The target is the uncharacterized protein MJ0206 from Methanocaldococcus jannaschii.

Target sequence: MEFIIKAKGHKNVSATHKTTLEITKEDYLTPTGHCIIGIDADKSMTDFSEEFKEKLRNAKKIIVEIEVEGIKDTIIGEGHKDLILNHPTDMVIRKSNYICPRTLMINANKSAKDINREIVKKLKEGKELIFKIIV

Starting antibody Fv, with heavy and light chains each numbered sequentially: VH: EVQLVQSGAEVKKPGSSVKVSCKASGGIFSDYAISWVRQAPGQGLEWMGVIYPIVDTADYAQKFQGRVTITADESTSTAYMELSSLRSEDTAVYYCARDEPFSKSPVILYWGQGTLVTVSS VL: NFMLTQPHSVSESPGKTVTISCTRSSGNIGKAGVQWYQQRPGSAPTTVIYRFIDRPSGVPDRFSGSIDSSSNSASLTISGLKTEDEADYYCQSRASGSSVQVFGGGTKLTVL

Here is the predicted structure of the unmutated complex.
Amino acid sequence: MEFIIKAKGHKNVSATHKTTLEITKEDYLTPTGHCIIGIDADKSMTDFSEEFKEKLRNAKKIIVEIEVEGIKDTIIGEGHKDLILNHPTDMVIRKSNYICPRTLMINANKSAKDINREIVKKLKEGKELIFKIIV
Amino acid sequence: EVQLVQSGAEVKKPGSSVKVSCKASGGIFSDYAISWVRQAPGQGLEWMGVIYPIVDTADYAQKFQGRVTITADESTSTAYMELSSLRSEDTAVYYCARDEPFSKSPVILYWGQGTLVTVSS
Amino acid sequence: NFMLTQPHSVSESPGKTVTISCTRSSGNIGKAGVQWYQQRPGSAPTTVIYRFIDRPSGVPDRFSGSIDSSSNSASLTISGLKTEDEADYYCQSRASGSSVQVFGGGTKLTVL
């Protein structure tokens, strides 16, 4: 089962945060937002079906594929029974096991700093990001 | 522990300037934005501007453009707000405020204690 | 430019639930986040809700936030009201595509 979100880069994308990676429906990014790789997302976790949320909670492996102008990168992490999956604008991939309303998955193998720097360069130019969640 | 400690109350004459300091502790200073918000007696909260120390740039509310200067000194972990050409309606409590680290938008989580600036002749 | 409109005052009895609205006049409230601040008389504000629904550490779970995209509004809900909740409450949001912030006019909560 998969869920696709489209977002945009921004001139302030740095993708330097060591432990998280985030996308948001908000339409702005400050210079301090080091975990954010996409803004203006077209969907949030409130758009997940109850079936999809339950699959995320039960998943031993959640795959996120990000793509910018044909360049792909892959993030692998885990679900958890306690995932809330209800934040109206934000979703966060975490290397840690911390759970809050924004948490999409935990124990991820990559954070923002680990993403292909070619992707990051294009995101700084404002290019479109495809964010695909596969469970 | 996050703390924001502001300079003491000031009494100023119309036409002068005031510079309020805000010393931040807890975390790395350049990971945060520092906002300035004021409140006139009996009135609501009014945003004045924000500084991003990591890039040393500030954004201001249009109302204060040209009269306010917000700066930061990373070596002392201190932000400053200077308001010039003071008028009696600038009498207010001035707050500095700080977001969480690495925030995507200027979200205020921590507030300074406030600095009363009184403008009277 | 936009406004955030709050009721001037609300009142409710201890133990009951109150909801304070924050309506955005233009632009999509869902793209800018909403924060809620509590201010007791003579004190600095404190943050009780940020990013629509998140609670800072130390804020009781009887404080909750919500968004209603169809009415372009956000709400602060306080359940199990206590006399200590009597305060002014401000919402705040961000201008579209910028760092500029706007506060609502504030709501005086009276706990009878």

Every structure and outcome here comes from computed predictions, with nothing measured.

What does heavy A33N+K104R with light G97Y do to the starting design? Heavy Ala33 grazes target Thr32, heavy Lys104 forms salt bridges with target Glu22 and Asp90, and the light Gly97 backbone hydrogen-bonds to target Asp27.

The combination is predicted to be neutral and is set aside. Heavy Asn33 hydrogen-bonds to Thr32 and heavy Arg104 adds a salt bridge to target Glu26, but these extra contacts bring no net gain.

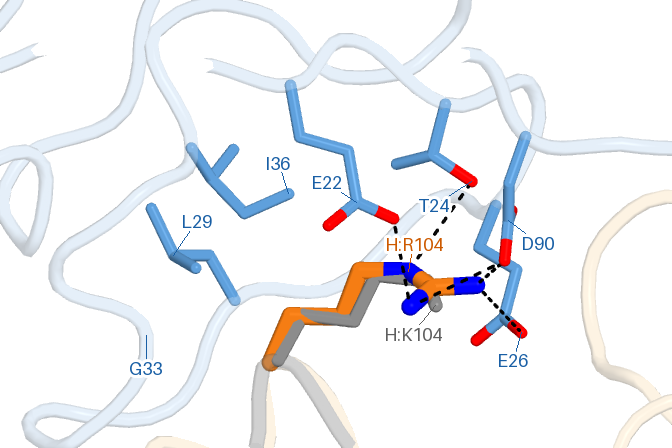
Heavy K104R, with the old side chain gray, the new one orange, and target residues including Glu22, Glu26 and Asp90 blue. These views use one predicted model apiece and draw its polar contacts as dashes; the text goes by what most predictions agree on, which may be fewer bonds.

How does light R51Q fare? Light Arg51, in CDR-L2, makes a backbone hydrogen bond with target His87 and sits near another positive charge, target Arg102.

This mutation is expected to enhance affinity, and the variant becomes the running best. Glutamine keeps the His87 bond, hydrogen-bonds to target Glu26 and Thr89, and rests against target Asp90. A neutral polar side chain probably eases repulsion around Arg102, which heavy Lys104 also approaches.

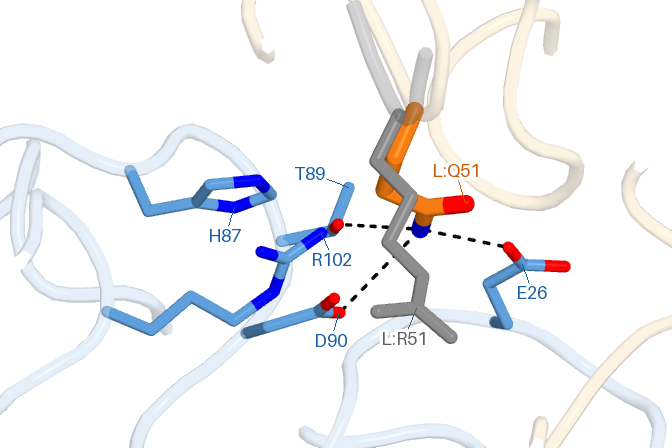
Light R51Q among target Glu26, His87, Thr89, Asp90 and Arg102.

What follows from light F52N+G97N? Light Phe52 lies against target Pro88 and Thr89, while light Gly97 bonds to target Asp27 through its backbone.

The result is a far poorer predicted binder than the running best. Light Asn97 keeps the backbone bond, but light Asn52 hardly reaches its partners. Losing an aromatic ring against proline is the likelier cause, though neither mutation is tested alone.

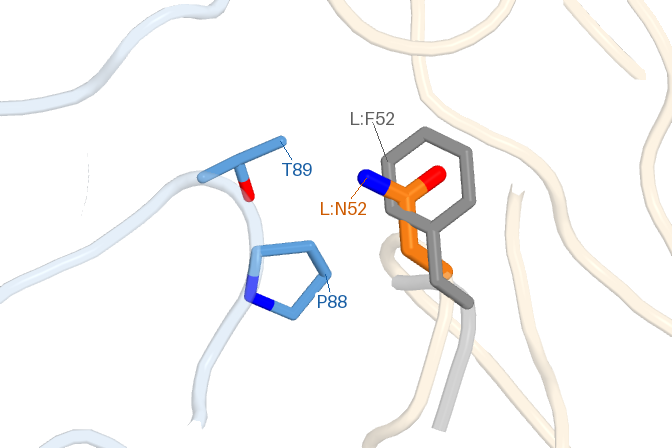
Light F52N beside target Pro88 and Thr89.

Where does heavy Y52Q with light S96R lead? Heavy Tyr52, in CDR-H2, covers target Thr30 and Pro31, and light Ser96, in CDR-L3, only brushes target Asp27.

The pair is predicted to weaken binding greatly. Heavy Gln52 holds Thr30 but loses Pro31, while light Arg96 forms a salt bridge with Asp27. The missing ring may matter, but either mutation could contribute.

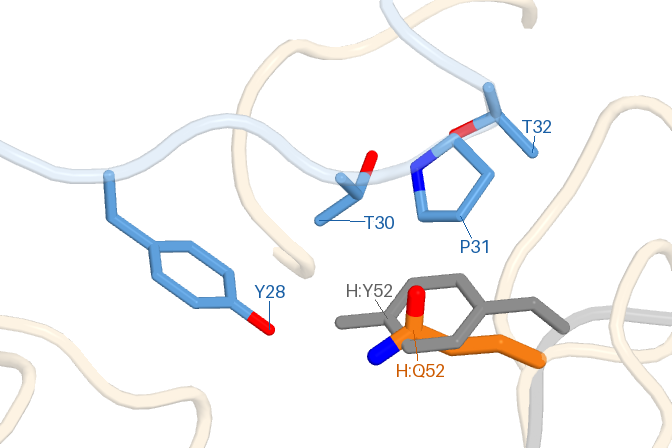
Heavy Y52Q near target Tyr28, Thr30, Pro31 and Thr32.

What if light S96R comes with heavy K104P instead? Besides its salt bridges, heavy Lys104 in CDR-H3 leans on target Thr24 and Ile36 and shares a backbone hydrogen bond with target Thr30.

Predicted binding is about unchanged, so the running best stays. Proline gives up those polar links but fits against target Thr24, Glu26, Ile36 and Asp90, and light Arg96 again pairs with target Asp27. The lysine's charge appears dispensable, although opposing effects could be cancelling.

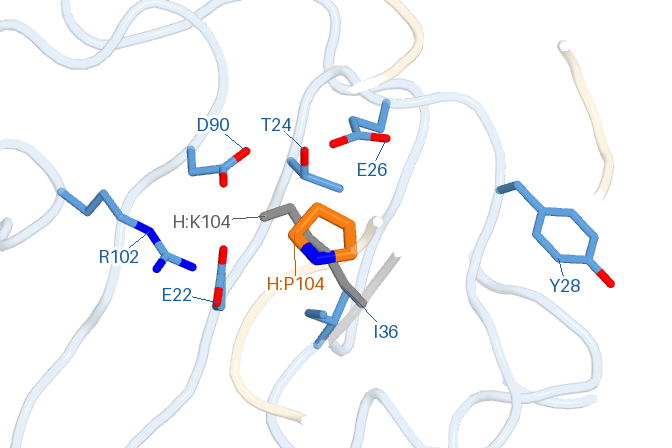
Heavy K104P with target residues including Glu22, Thr24, Ile36 and Asp90.

How does the interface take heavy F102T with light Y50E+S99M? Heavy Phe102 meets target His17 and His34, light framework Tyr50 skims target Arg102, and light Ser99 touches target Tyr28.

Together they are predicted to be neutral. Heavy Thr102 contacts target Thr32 and His34, light Met99 stays on Tyr28, and light Glu50 has no steady partner. Heavy Ser103 loses its backbone bonds while heavy Asp99 gains a hydrogen bond to Thr32, suggesting that CDR-H3 can compensate.

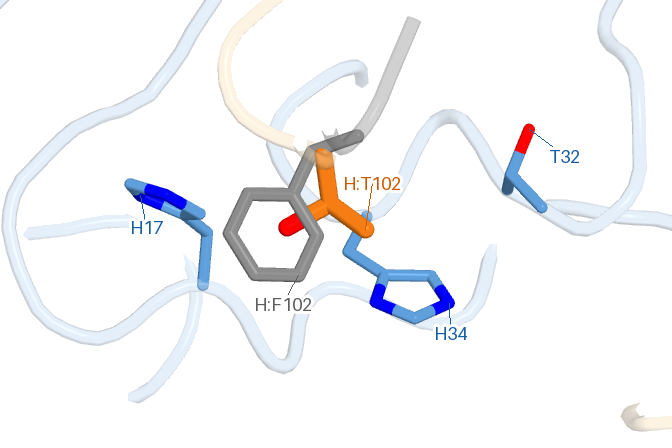
Heavy F102T beside target His17, Thr32 and His34.

What does light S96R do by itself? The serine makes only glancing contact with target Asp27.

Alone, it is predicted to be deleterious. Arginine lies against Asp27 and forms a salt bridge, so the contacts do not explain the loss. The result hints that heavy K104P offsets this penalty when the two are paired.

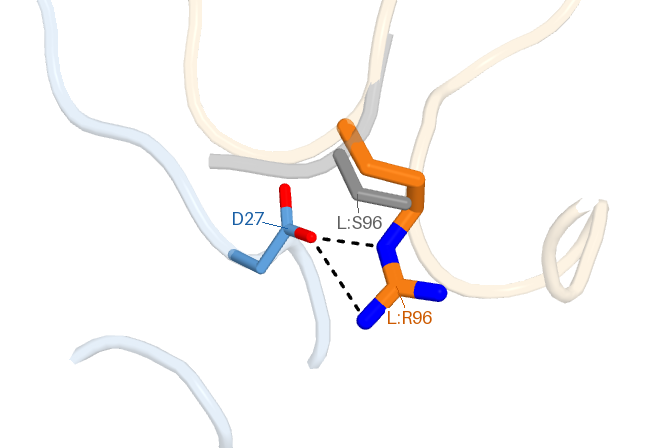
Light S96R next to target Asp27.

What comes of heavy F102L+S103Y? Heavy Phe102 rests on target His17 and His34, and heavy Ser103 makes backbone hydrogen bonds with target Thr30, Thr32 and Gly33.

Expected affinity stays about level. Leucine reaches both histidines, and tyrosine trades the serine's bonds for contact with His17. Heavy Asp99 again bonds to Thr32, which may help make up the difference.

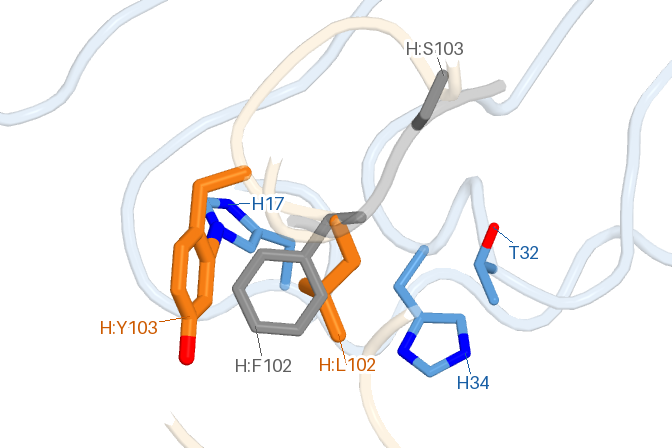
Heavy F102L+S103Y with target His17, Thr32 and His34.

How does light G30S+R94W+A95Y compare? Light Gly30 grazes target Lys25 and Thr89, and light Ala95 has no steady contact. Light Arg94, in CDR-L3, forms salt bridges with target Glu26 and Asp27 and lies along target Tyr28.

This set is expected to reduce affinity sharply. Tryptophan touches and hydrogen-bonds to Tyr28 but cannot supply the salt bridges, and the other two new residues add no contacts. Removing the positive charge from this acidic patch is a plausible cause, though it is not isolated.

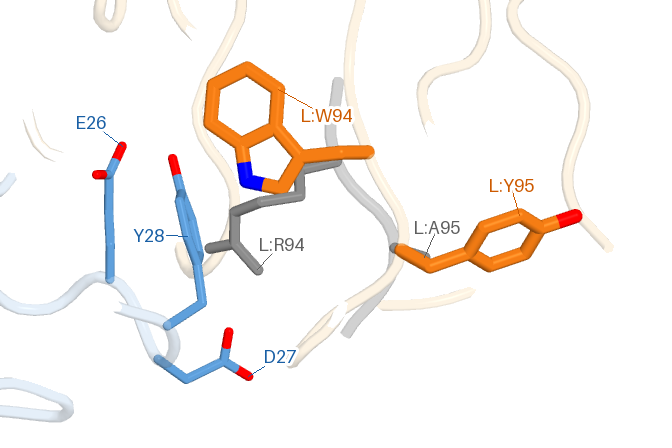
Light R94W+A95Y near target Glu26, Asp27 and Tyr28.

What happens with light Q51P? The glutamine hydrogen-bonds to target Glu26, His87 and Thr89.

The variant is a much poorer predicted binder. Proline makes none of those bonds and scarcely reaches target Glu26 and Arg102. It has no hydrogen-bond donor and may also distort CDR-L2, so simply being uncharged seems insufficient here.

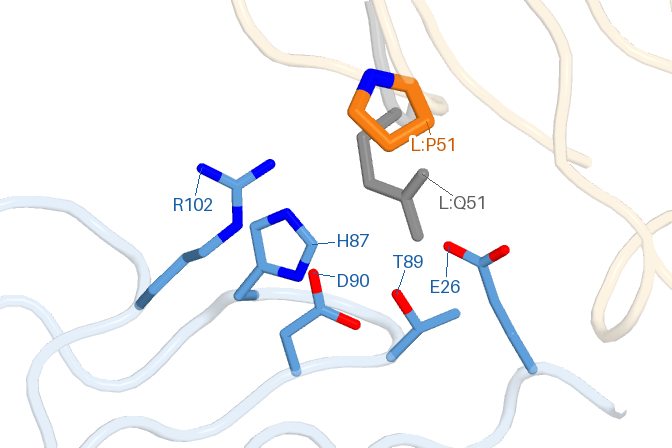
Light Q51P among target Glu26, His87, Thr89, Asp90 and Arg102.

Does the added hydroxyl of heavy F102Y matter? The phenylalanine ring sits against target His17 and His34.

The mutation is predicted to be neutral. Tyrosine keeps both contacts and gains a backbone bond with target Thr32, while heavy Ser103 loses its own bond to that residue. The histidines seem to accept either ring.

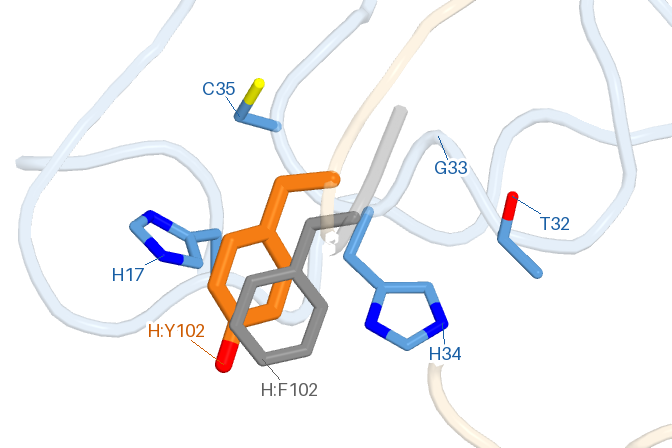
Heavy F102Y with target residues including His17, Thr32 and His34.

What about heavy D31Y with light S96Q? Heavy Asp31, in CDR-H1, just reaches target Thr32, as light Ser96 does target Asp27.

Predicted binding hardly moves, and the running best still carries only light R51Q. Both replacements remain on the fringe of the interface, probably too distant to contribute.

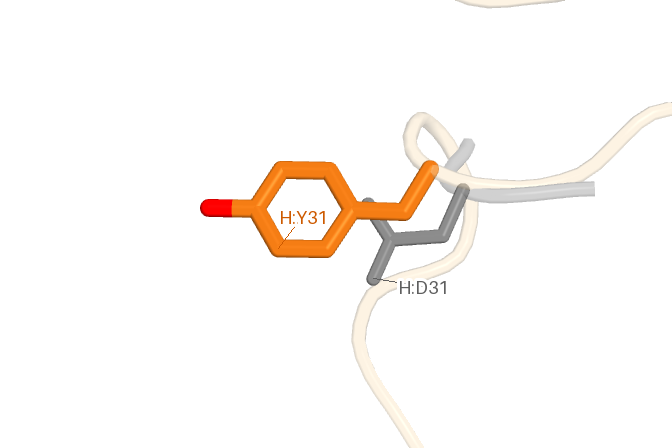
Heavy D31Y, with no target residue close enough to be drawn.

What results from heavy Y52F+K104P with light Q51R? Heavy Tyr52 covers target Thr30 and Pro31, heavy Lys104 pairs with target Glu22 and Asp90 near target Arg102, and light Gln51 bonds to target Glu26, His87 and Thr89.

The trio is predicted to strengthen binding and becomes the running best, undoing light R51Q. Heavy Phe52 keeps the ring contacts, and heavy Pro104 nestles against target Thr24, Glu26 and Ile36 while retaining the backbone bond to Thr30. Light Arg51 now forms a salt bridge with Asp90. Removing the lysine may free that acid and make room for the arginine's charge, but no single mutation can take the credit.

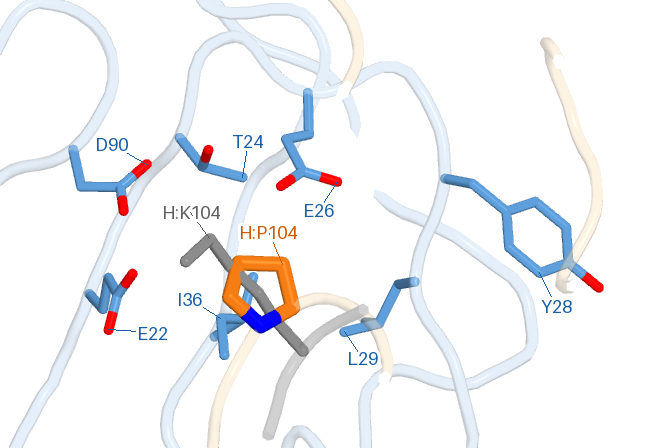
Heavy K104P with target residues including Thr24, Glu26, Ile36 and Asp90.

How does this design respond to heavy F102N with light R51W? Heavy Phe102 touches target His17 and His34, and light Arg51 pairs with target Asp90.

The combination is predicted to be deleterious. Asparagine hydrogen-bonds to His17 and reaches target Cys35 but leaves His34, while tryptophan lies on target Arg102 and forfeits the salt bridge. Since heavy position 102 has tolerated other residues, the lost salt bridge is the stronger suspect.

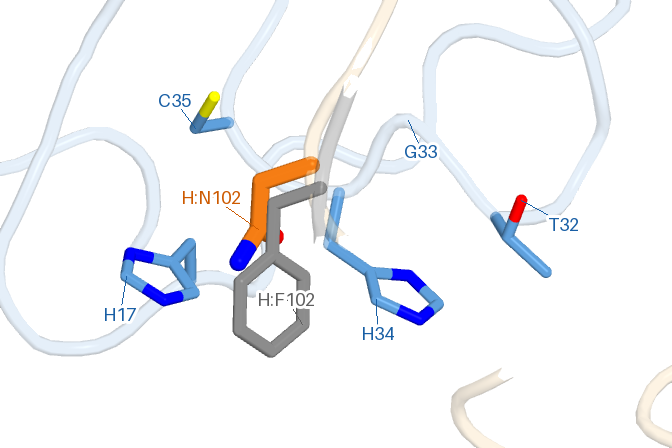
Heavy F102N with target residues including His17, His34 and Cys35.

What is the effect of heavy D31Q+S105A? Heavy Asp31 brushes target Thr32 and His34, and heavy Ser105 hydrogen-bonds to target Glu26.

The pair is predicted to be slightly beneficial and is carried forward. Glutamine gains a backbone hydrogen bond with His34, while alanine gives up the bond to Glu26, against which light Arg94 now settles. Light Arg51 also no longer sits close to target Arg102. Any of these shifts could account for so small a gain.

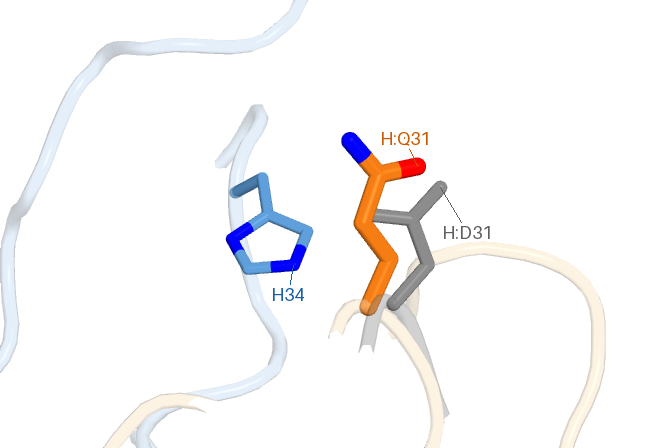
Heavy D31Q beside target His34.

What does heavy A105Y with light R94F bring? Heavy Ala105 lightly touches target Glu26 and Thr30, while light Arg94 engages target Glu26, Asp27 and Tyr28.

These mutations are expected to reduce affinity. Heavy Tyr105 contacts Glu26 and Tyr28 and hydrogen-bonds to Asp27, but light Phe94 has no steady hold on the target. As with the earlier tryptophan, aromatic contacts seem a poor substitute for the arginine's salt bridges.

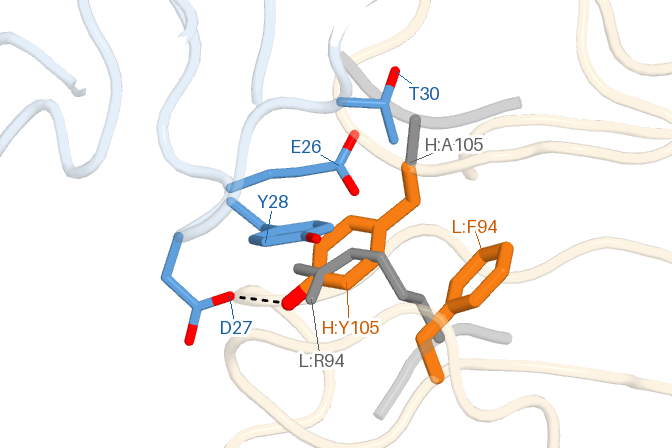
Heavy A105Y and light R94F near target Glu26, Asp27, Tyr28 and Thr30.

How does light I53L+D54I fare? In CDR-L2, light Ile53 fits against target Asn86, His87, Pro88 and Pro101, and light Asp54 hydrogen-bonds to His87.

The variant is a poorer predicted binder. Leucine loses Asn86, and light Ile54 replaces the hydrogen bond with nonpolar contact against His87 and Pro101. Either the altered shape or the missing polar partner could be responsible.

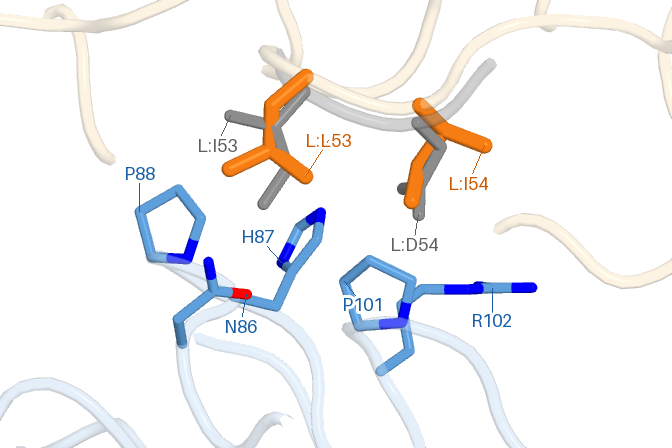
Light I53L+D54I with target Asn86, His87, Pro88, Pro101 and Arg102.

The overall best design carries heavy D31Q+Y52F+K104P+S105A and the starting light chain. It is a far better predicted binder than the start, and its interface is modelled with confidence.

Its sequence is: VH: EVQLVQSGAEVKKPGSSVKVSCKASGGIFSQYAISWVRQAPGQGLEWMGVIFPIVDTADYAQKFQGRVTITADESTSTAYMELSSLRSEDTAVYYCARDEPFSPAPVILYWGQGTLVTVSS VL: NFMLTQPHSVSESPGKTVTISCTRSSGNIGKAGVQWYQQRPGSAPTTVIYRFIDRPSGVPDRFSGSIDSSSNSASLTISGLKTEDEADYYCQSRASGSSVQVFGGGTKLTVL

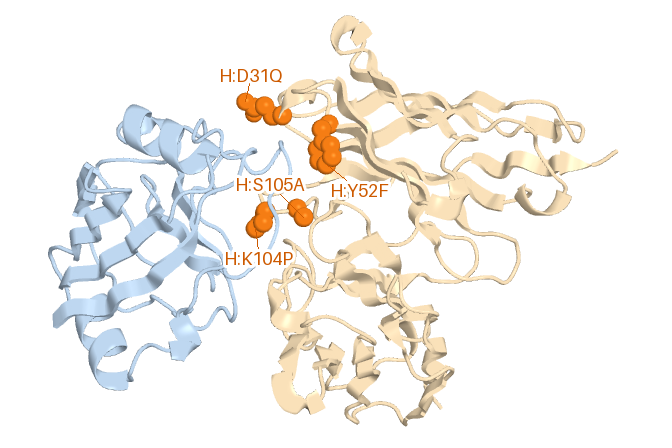
The whole final complex, with the target pale blue, the binder pale orange and side chains that differ from the start as orange spheres.

Against this target, the predictions favor aromatic rings on two prolines: heavy Phe52 or Tyr52 on target Pro31, and light Phe52 on target Pro88. They also favor positive charge at specific sites, with light Arg94 facing target Glu26 and Asp27. Light Ile53 and Asp54 supply branched packing and a hydrogen bond around target His87. These preferences rest on combined mutations, and light Lys31, which pairs with target Asp40, is never varied.

Heavy position 104 and light position 51 appear best chosen together. With heavy Lys104, glutamine is preferred at light 51, whereas the best design sets a compact heavy Pro104 against target Thr24 and Ile36 and lets light Arg51 pair with target Glu26 and Asp90. Heavy position 102 is more forgiving, accepting phenylalanine, tyrosine and, alongside other mutations, leucine or threonine.

The predictions argue against polar amides at either position 52, aromatics at light 94, proline at light 51 and arginine at light 96, where even a new salt bridge comes with weaker predicted binding.